The surface this nanobody covers is a patch of helices and connecting loops, where hydrophobic side chains lie among small polar residues and positive charges. It belongs to a carrier domain-containing protein from Pseudomonadota.

Target sequence: MKTETMLIQILESVIGVKKVTGDTRFLDIGGNSLNLVEVLKQIKAKTGVAPSPRLFFDKTRSTVAALSAEIDTLREMSSAAAPVAG

Starting nanobody: QVQLQESGGGLVQSGGSLRLSCAASRNISSLVIMGWYRQAPGNQRELVASIFDESITFYVDSVKGRFTISRDIAENTVYLQMNSLNPEDTAVYYCKGIEWRLGNLYEYWGKGTQVTVSS

The predicted pose of the binder on its target:
């Protein structure tokens, strides 16, 4: 599943909206400090990473496309990182 | 670990005001989201208000215009100013904190403070 499609599904489920696209910003669809917690938890559960909460309130970096790109960057960094320490 | 301690609850008449405080046991710059929840007898614990950082707030409809959440990071404290209280606001009020640290979320709850609003 593409990261953008996954993020759209999470946002629609948690916030209770439809017609989320890559250009949609978190705050413009009813994103807030409460539902952000659940959104971040679901992203972490599905991808193993989570972007900074501050990005979700950024005027230019809080679009679905921008957040999805950040998730992809974090996943690539995570998969290339040193072995898990005990 | 962060310990959260609520204070400021008590008995107040309808129409009155109370200010709740939630003090953290250490510097809370990593607690990016703080909130107040309440639980009346026989009900589920419900959100009242939340704040991201120091300025981005959210309130449930039943308290909008009456309650104000604020945060003082320097004092490691979150406040809930409750005005125009009515008996339906009677509940145990809980502070919640969400810490973002090294890509992980950690949740902390206080032990609660009782608010009782008499008619």
């Amino acid at each position: 599943m593409k990261t953008e499609t996954m993020l759209i599904q999470i946002l629609e489920s948690v916030i209770g909206v439809k017609k989320v696209t890559g250009d949609t910003r978190f705050l413009d669809i009813g994103g807030n400090s409460l539902n952000l917690v659940e959104v971040l938890k679901q992203i972490k559960a599905k991808t193993g990473v989570a972007p900074s909460p501050r990005l979700f309130f950024d005027k230019t970096r809080s679009t679905v496309a921008a957040l999805s790109a950040e998730i992809d960057t974090l996943r690539e960094m995570s998969s290339a990182a040193a072995p898990v320490a005990g | 670990q962060v310990q959260l301690q609520e204070s400021g609850g008590g008995l107040v008449q309808s129409g009155g005001s109370l200010r709740l405080s939630c003090a953290a046991s250490r510097n809370i710059s990593s607690l990016v989201i703080m909130g107040w929840y309440r639980q009346a007898p026989g009900n589920q614990r419900e959100l009242v208000a939340s704040i991201f950082d120091e300025s981005i707030t959210f309130y449930v409809d039943s308290v909008k215009g009456r309650f104000t959440i604020s945060r003082d990071i320097a004092e490691n404290t979150v406040y809930l100013q409750m005005n125009s209280l009515n008996p339906e606001d009677t509940a145990v009020y809980y502070c919640k904190g969400i810490e973002w640290r090294l890509g992980n979320l950690y949740e902390y709850w206080g032990k609660g403070t009782q608010v009782t609003v008499s008619s």

Every structure and effect here comes from comparing computed models, and none is measured. Numbering is sequential along each chain rather than by an antibody scheme, and residues are the binder's unless marked as the target's. Each mutant is built on the running best, initially the starting nanobody, and compared with it.

Is V32L likely to strengthen binding?

Prediction: No, it is probably neutral. V32 in CDR1 only grazes target P53, while the longer leucine rests against target P53 and R54. The added contact brings no clear benefit, so valine stays.

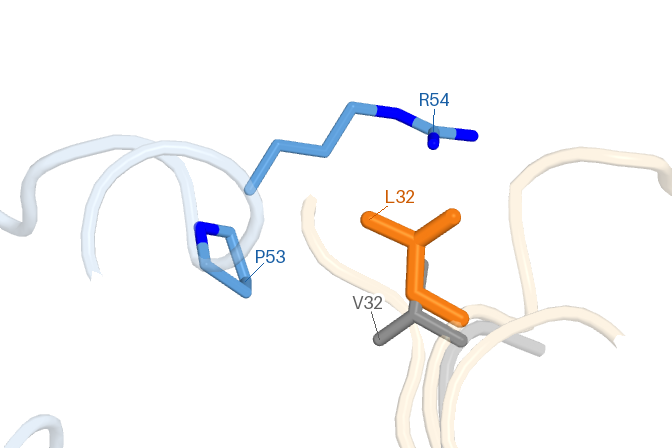
V32L beside target P53 and R54, with the old side chain in gray, the new one in orange and target residues in blue. The close-ups each come from a single predicted structure, whose polar contacts are dashed; the discussion ignores those that don't recur across predictions.

What is the expected affinity change for I33P with D53R?

Prediction: A large decrease. I33 in CDR1 sits against target V37, and D53 in CDR2 forms a salt bridge with target R54. The mutant cannot be placed reliably on the target. Proline may distort the loop and arginine may repel target R54, but their effects cannot be separated.

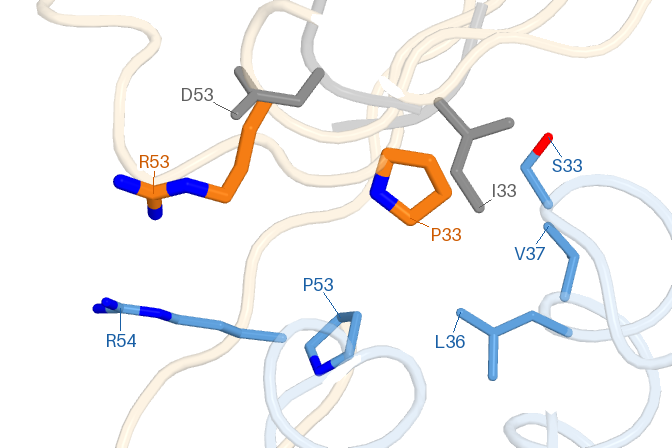
I33P and D53R with target S33, L36, V37, P53 and R54.

Is I51F with I98M predicted to bind more strongly or more weakly than the running best?

Prediction: More weakly. I51 in CDR2 hardly reaches target S33, while I98 in CDR3 leans on target V37. The mutant has no dependable binding geometry, so contacts cannot tell us which swap is responsible.

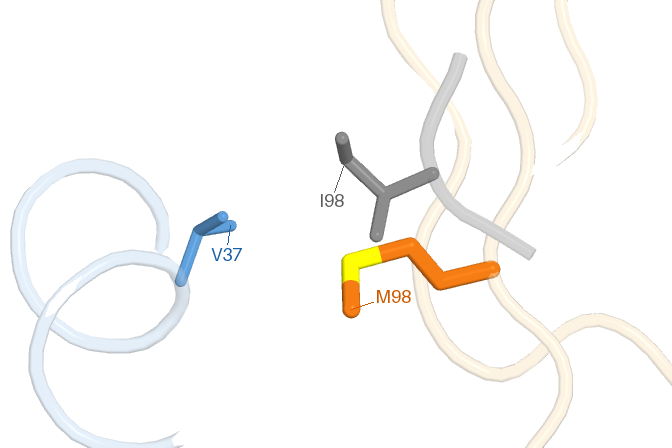
I98M beside target V37.

Is E107D likely to strengthen binding?

Prediction: No, it probably changes little. E107 in CDR3 lies against target K41 and forms a salt bridge with it. The shorter aspartate keeps the charge but scarcely reaches the lysine, which suggests that this bridge contributes little. Glutamate stays.

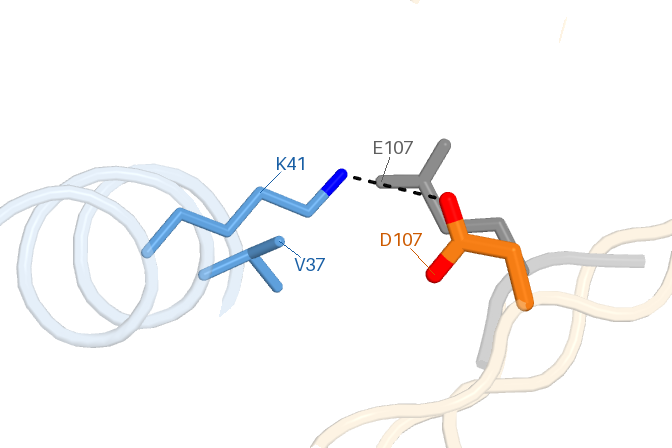
E107D with target V37 and K41.

What affinity change is expected from L105K?

Prediction: A large decrease. L105 in CDR3 makes hydrophobic contact with target L40, and the lysine mutant yields no trustworthy complex. A likely reason is the cost of pulling a charged group out of water and setting it against a nonpolar patch.

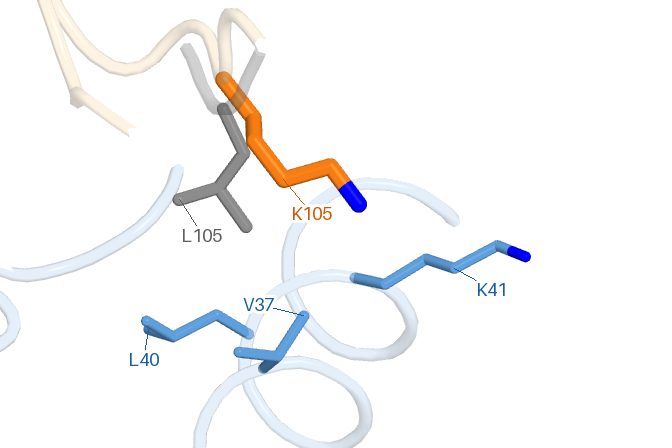
L105K with target V37, L40 and K41.

Is F52Y with G103I a stronger or weaker predicted binder than the running best?

Prediction: Weaker. F52 in CDR2 lies against target P53, R54 and F57, and the backbone of G103 in CDR3 hydrogen-bonds to target K44. Where the mutant sits is uncertain. The tyrosine hydroxyl may fit poorly, or isoleucine may restrict a loop shape that glycine allows.

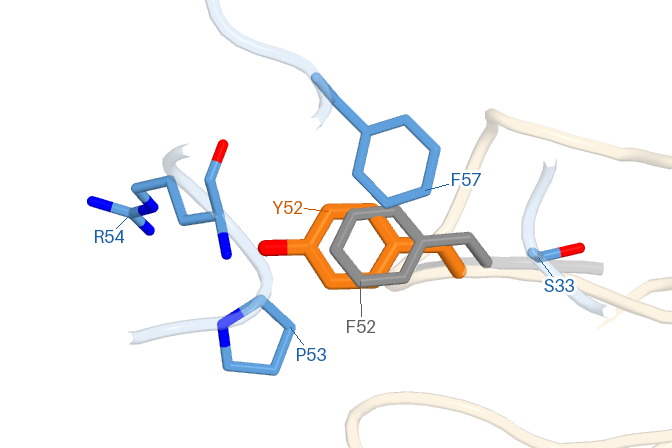
F52Y with target S33, P53, R54 and F57.

Is F52N with I56V likely to strengthen binding?

Prediction: No, the pair probably weakens it. F52 and I56, both in CDR2, share contact with target F57. Both swaps remove nonpolar surface, a plausible cost, although the mutant's placement is too uncertain to confirm it. The starting nanobody remains the running best.

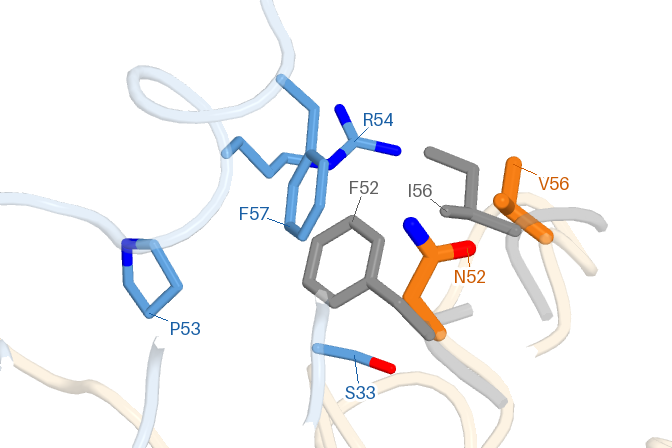
F52N and I56V with target S33, P53, R54 and F57.

What is the expected affinity change for F58N?

Prediction: A large increase. F58 in CDR2 rests on target N32 and L34. Asparagine keeps those contacts and adds hydrogen bonds to the backbone and side chain of target S33. Nearby, S50 settles against that serine and bonds to its backbone, while I33 gains contact with target P53.

An amide can donate and accept hydrogen bonds, so it probably suits this polar loop better than a phenyl ring does. F58N is carried forward.

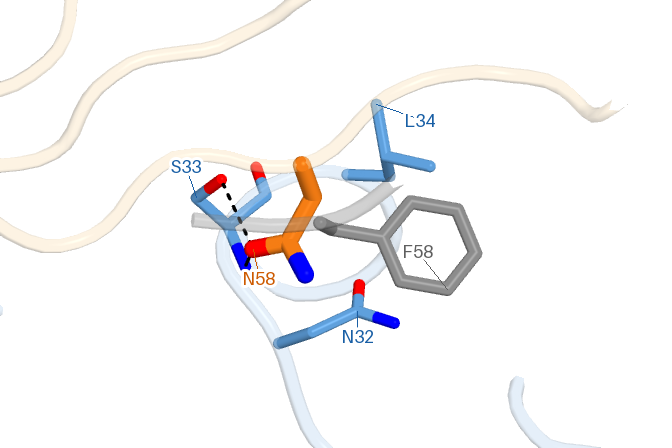
F58N with target N32, S33 and L34.

Is I56Q predicted to bind more strongly or more weakly than the running best?

Prediction: More weakly. Isoleucine and glutamine both touch target F57, so no lost contact explains the result. A branched hydrocarbon may simply be a better neighbor for the ring than a flexible, polar side chain.

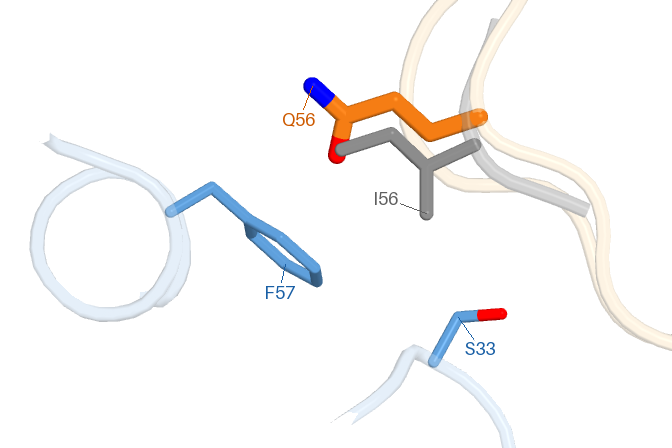
I56Q with target S33 and F57.

Is S50K likely to strengthen binding?

Prediction: No, it probably weakens it. S50 in CDR2 tucks against target S33 and L34 and hydrogen-bonds with that serine. Lysine reaches target L34 and V37 but gives up those bonds. I33 also loses target P53, and framework residue L47 loses target L34. The site seems too tight for a long, charged side chain.

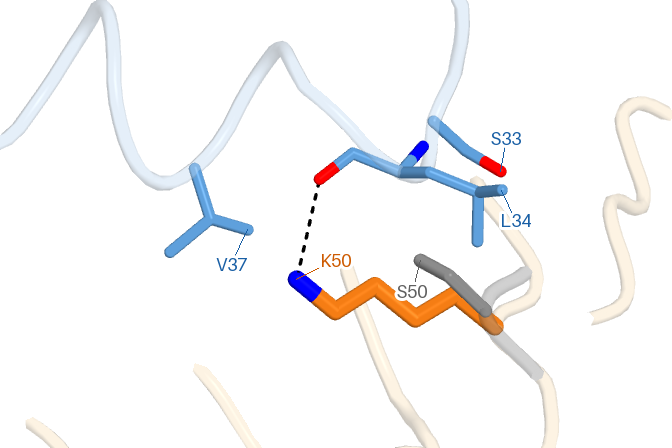
S50K with target S33, L34 and V37.

What affinity change is expected from I98W?

Prediction: A decrease. Tryptophan meets target V37 as isoleucine does, and K96 no longer sits close to the like charge of target K41. Neither observation explains the drop, though the bulky indole may fit less well than a compact aliphatic group.

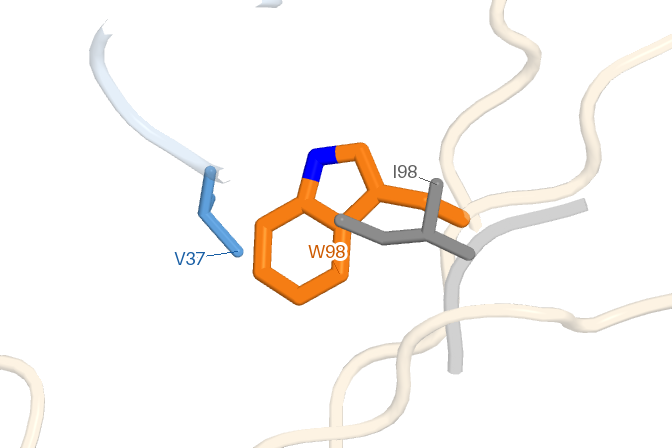
I98W beside target V37.

Is I98L with G103P a stronger or weaker predicted binder than the running best?

Prediction: Neither, it is about on par. Leucine preserves the contact with target V37. Proline keeps the backbone hydrogen bond that G103 now makes with target A50, and adds contact with target V49 and L74.

Neighboring L102 and N104 gain contacts too, but I33 loses target V37 and W100 loses its bond to the backbone of target P51. Gains and losses may cancel, and neither swap is kept.

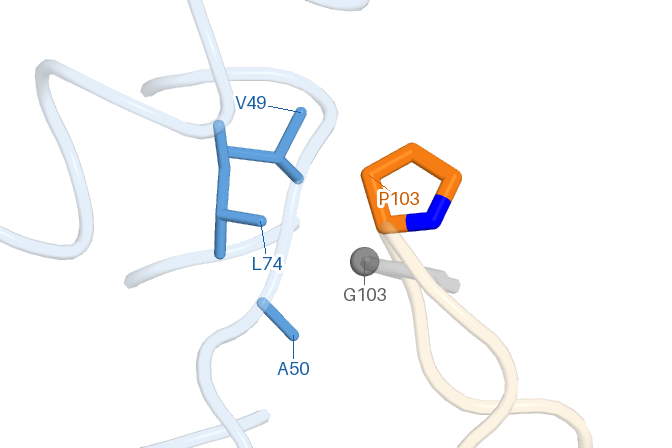
G103P with target V49, A50 and L74.

Is I33L with N104D likely to strengthen binding?

Prediction: No, it is probably neutral. I33 touches target L36, V37 and P53, of which leucine keeps only L36. In CDR3, aspartate turns the hydrogen bond between N104 and target K44 into a salt bridge, while E107 loses its bridge to target K41. The trade appears even, and the running best stands.

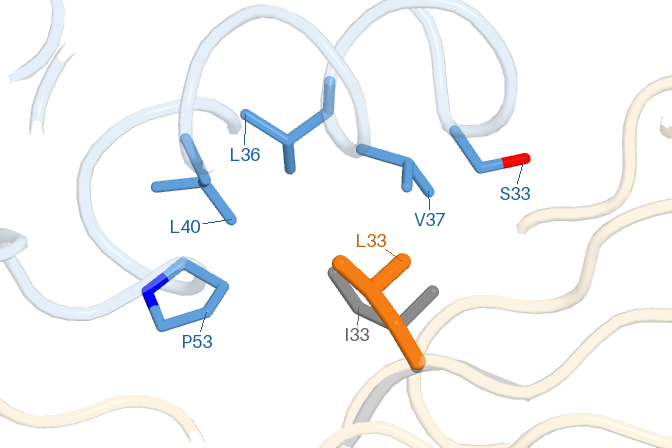
I33L with target S33, L36, V37, L40 and P53.

What is the expected affinity change for F52L?

Prediction: An increase. Leucine holds on to target P53 and F57 but releases target R54, which D53 now lies against. Elsewhere, I33 loses target V37, and target K41 loses both its salt bridge with E107 and its closeness to the like charge of K96.

A smaller side chain that is still hydrophobic may cover the patch while giving D53 room. F52L joins F58N in the running best.

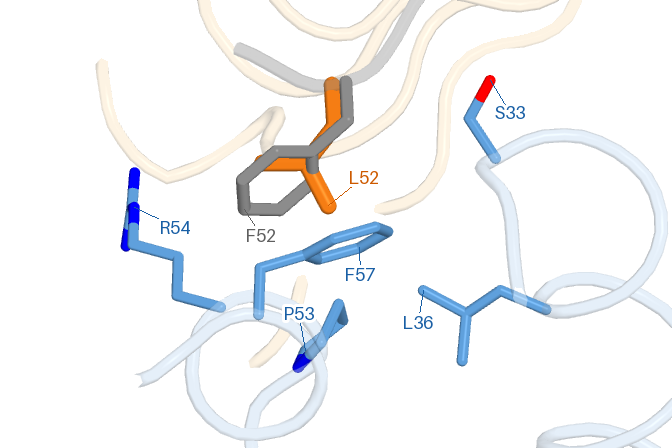
F52L with target S33, L36, P53, R54 and F57.

Is T57L predicted to bind more strongly or more weakly than the running best?

Prediction: Neither, it is about level. Threonine and leucine at this CDR2 position both just brush target S33, so the extra hydrocarbon seems to have little to engage. Threonine stays.

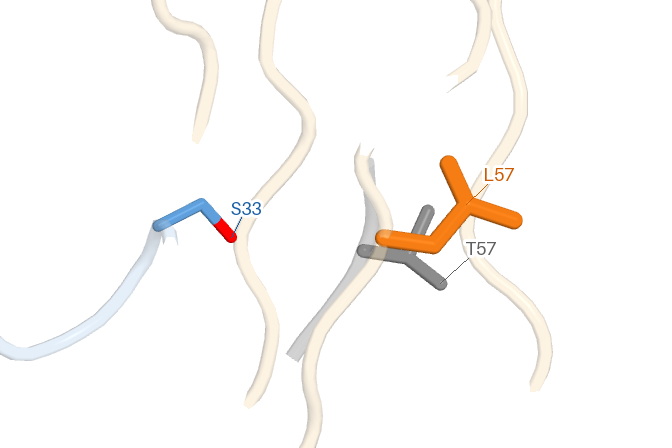
T57L beside target S33.

Is S50T with K96L likely to strengthen binding?

Prediction: Yes, likely. Like serine, threonine nestles against target S33 and L34 and bonds with the former, but it also hydrogen-bonds to the backbone of target L34. L47 gains contact with target V37, while N58 loses target L34. In CDR3, K96 only skims target V37, and leucine makes no lasting contact.

Threonine keeps a hydroxyl and adds just a methyl group, which may make a snugger fit. Removing a positive charge near a lysine-bearing helix could help too, so the credit belongs to the pair. Both are carried forward.

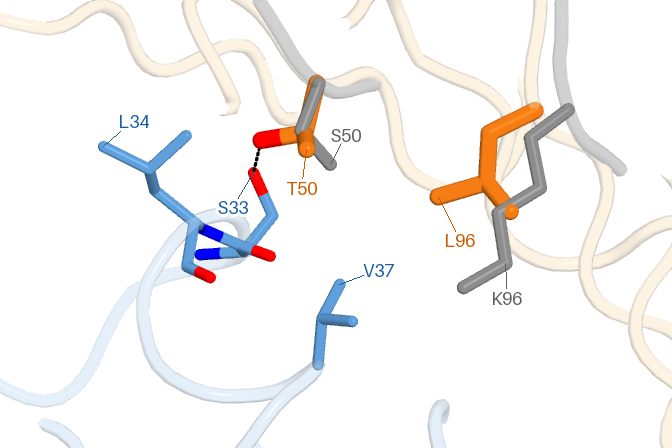
S50T and K96L with target S33, L34 and V37.

What affinity change is expected from T50R with G103H?

Prediction: A large decrease. Arginine reaches target V37 and keeps the bond to the backbone of target L34, but loses threonine's bonds to target S33. L47 loses target V37, while N58 regains target L34. Histidine retains the backbone bond to target A50 and adds contact with target L74. The echo of S50K points toward arginine as the problem, though neither swap is tested alone.

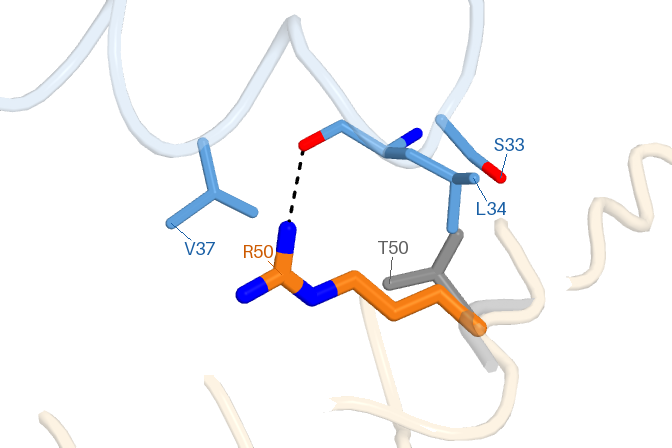
T50R with target S33, L34 and V37.

Is N104D alone a stronger or weaker predicted binder than the running best?

Prediction: Neither, it is about the same. N104 now only grazes target K44 and G48, and aspartate forms a salt bridge with that lysine. The attraction may do little more than repay the cost of shedding water. The swap is not kept.

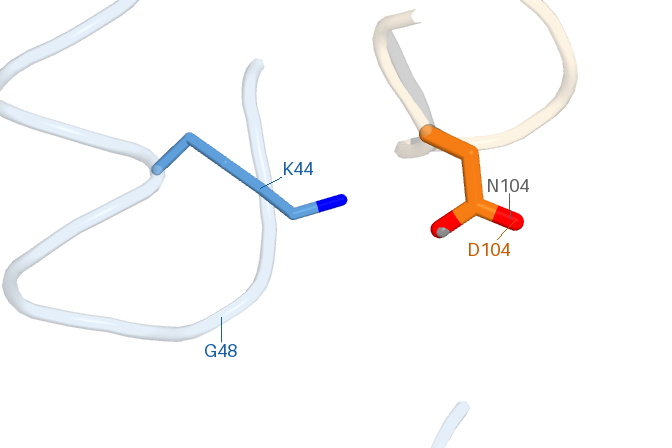
N104D with target K44 and G48.

The best design overall carries S50T, F52L, F58N and K96L. It is predicted to bind far better than the starting nanobody, and its interface is modelled with confidence.

Final sequence: QVQLQESGGGLVQSGGSLRLSCAASRNISSLVIMGWYRQAPGNQRELVATILDESITNYVDSVKGRFTISRDIAENTVYLQMNSLNPEDTAVYYCLGIEWRLGNLYEYWGKGTQVTVSS

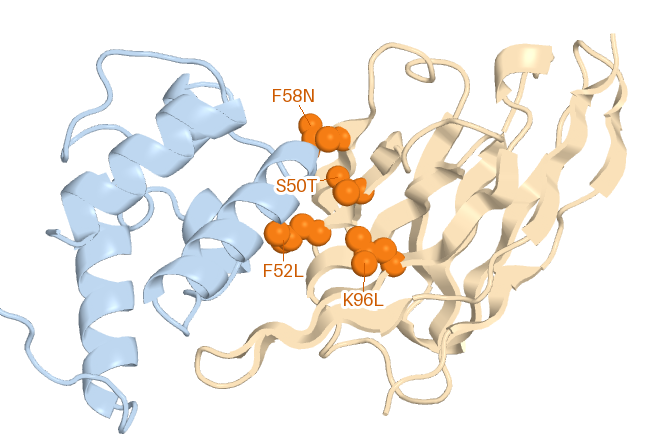
The final complex, with the target in pale blue, the binder in pale orange and the side chains that differ from the start as orange spheres.

On this target, the predictions favor small hydrogen-bonding side chains around target S33 and L34. Asparagine at binder position 58 is the clearest single gain, and threonine at 50 helps when paired with leucine at 96.

Around that polar center, they favor medium-sized aliphatic residues: L52 and I56 against target F57, isoleucine or perhaps leucine at 98 against target V37, L105 against target L40, and I33 across target L36, V37 and P53. D53 supplies a negative charge opposite target R54. W100 lies along the target loop from A50 into P53, and L47 covers target L34 and V37, though no mutant tests either position.

The predictions argue against long, positive side chains at 50, lysine at 105, glutamine at 56 and tryptophan at 98. Proline at 33 with arginine at 53 also fares badly, as, to a lesser degree, do the pairs that put tyrosine or asparagine at 52. Salt bridges to target K41 and K44 appear optional, and larger side chains at 32 and 57 bring no predicted gain.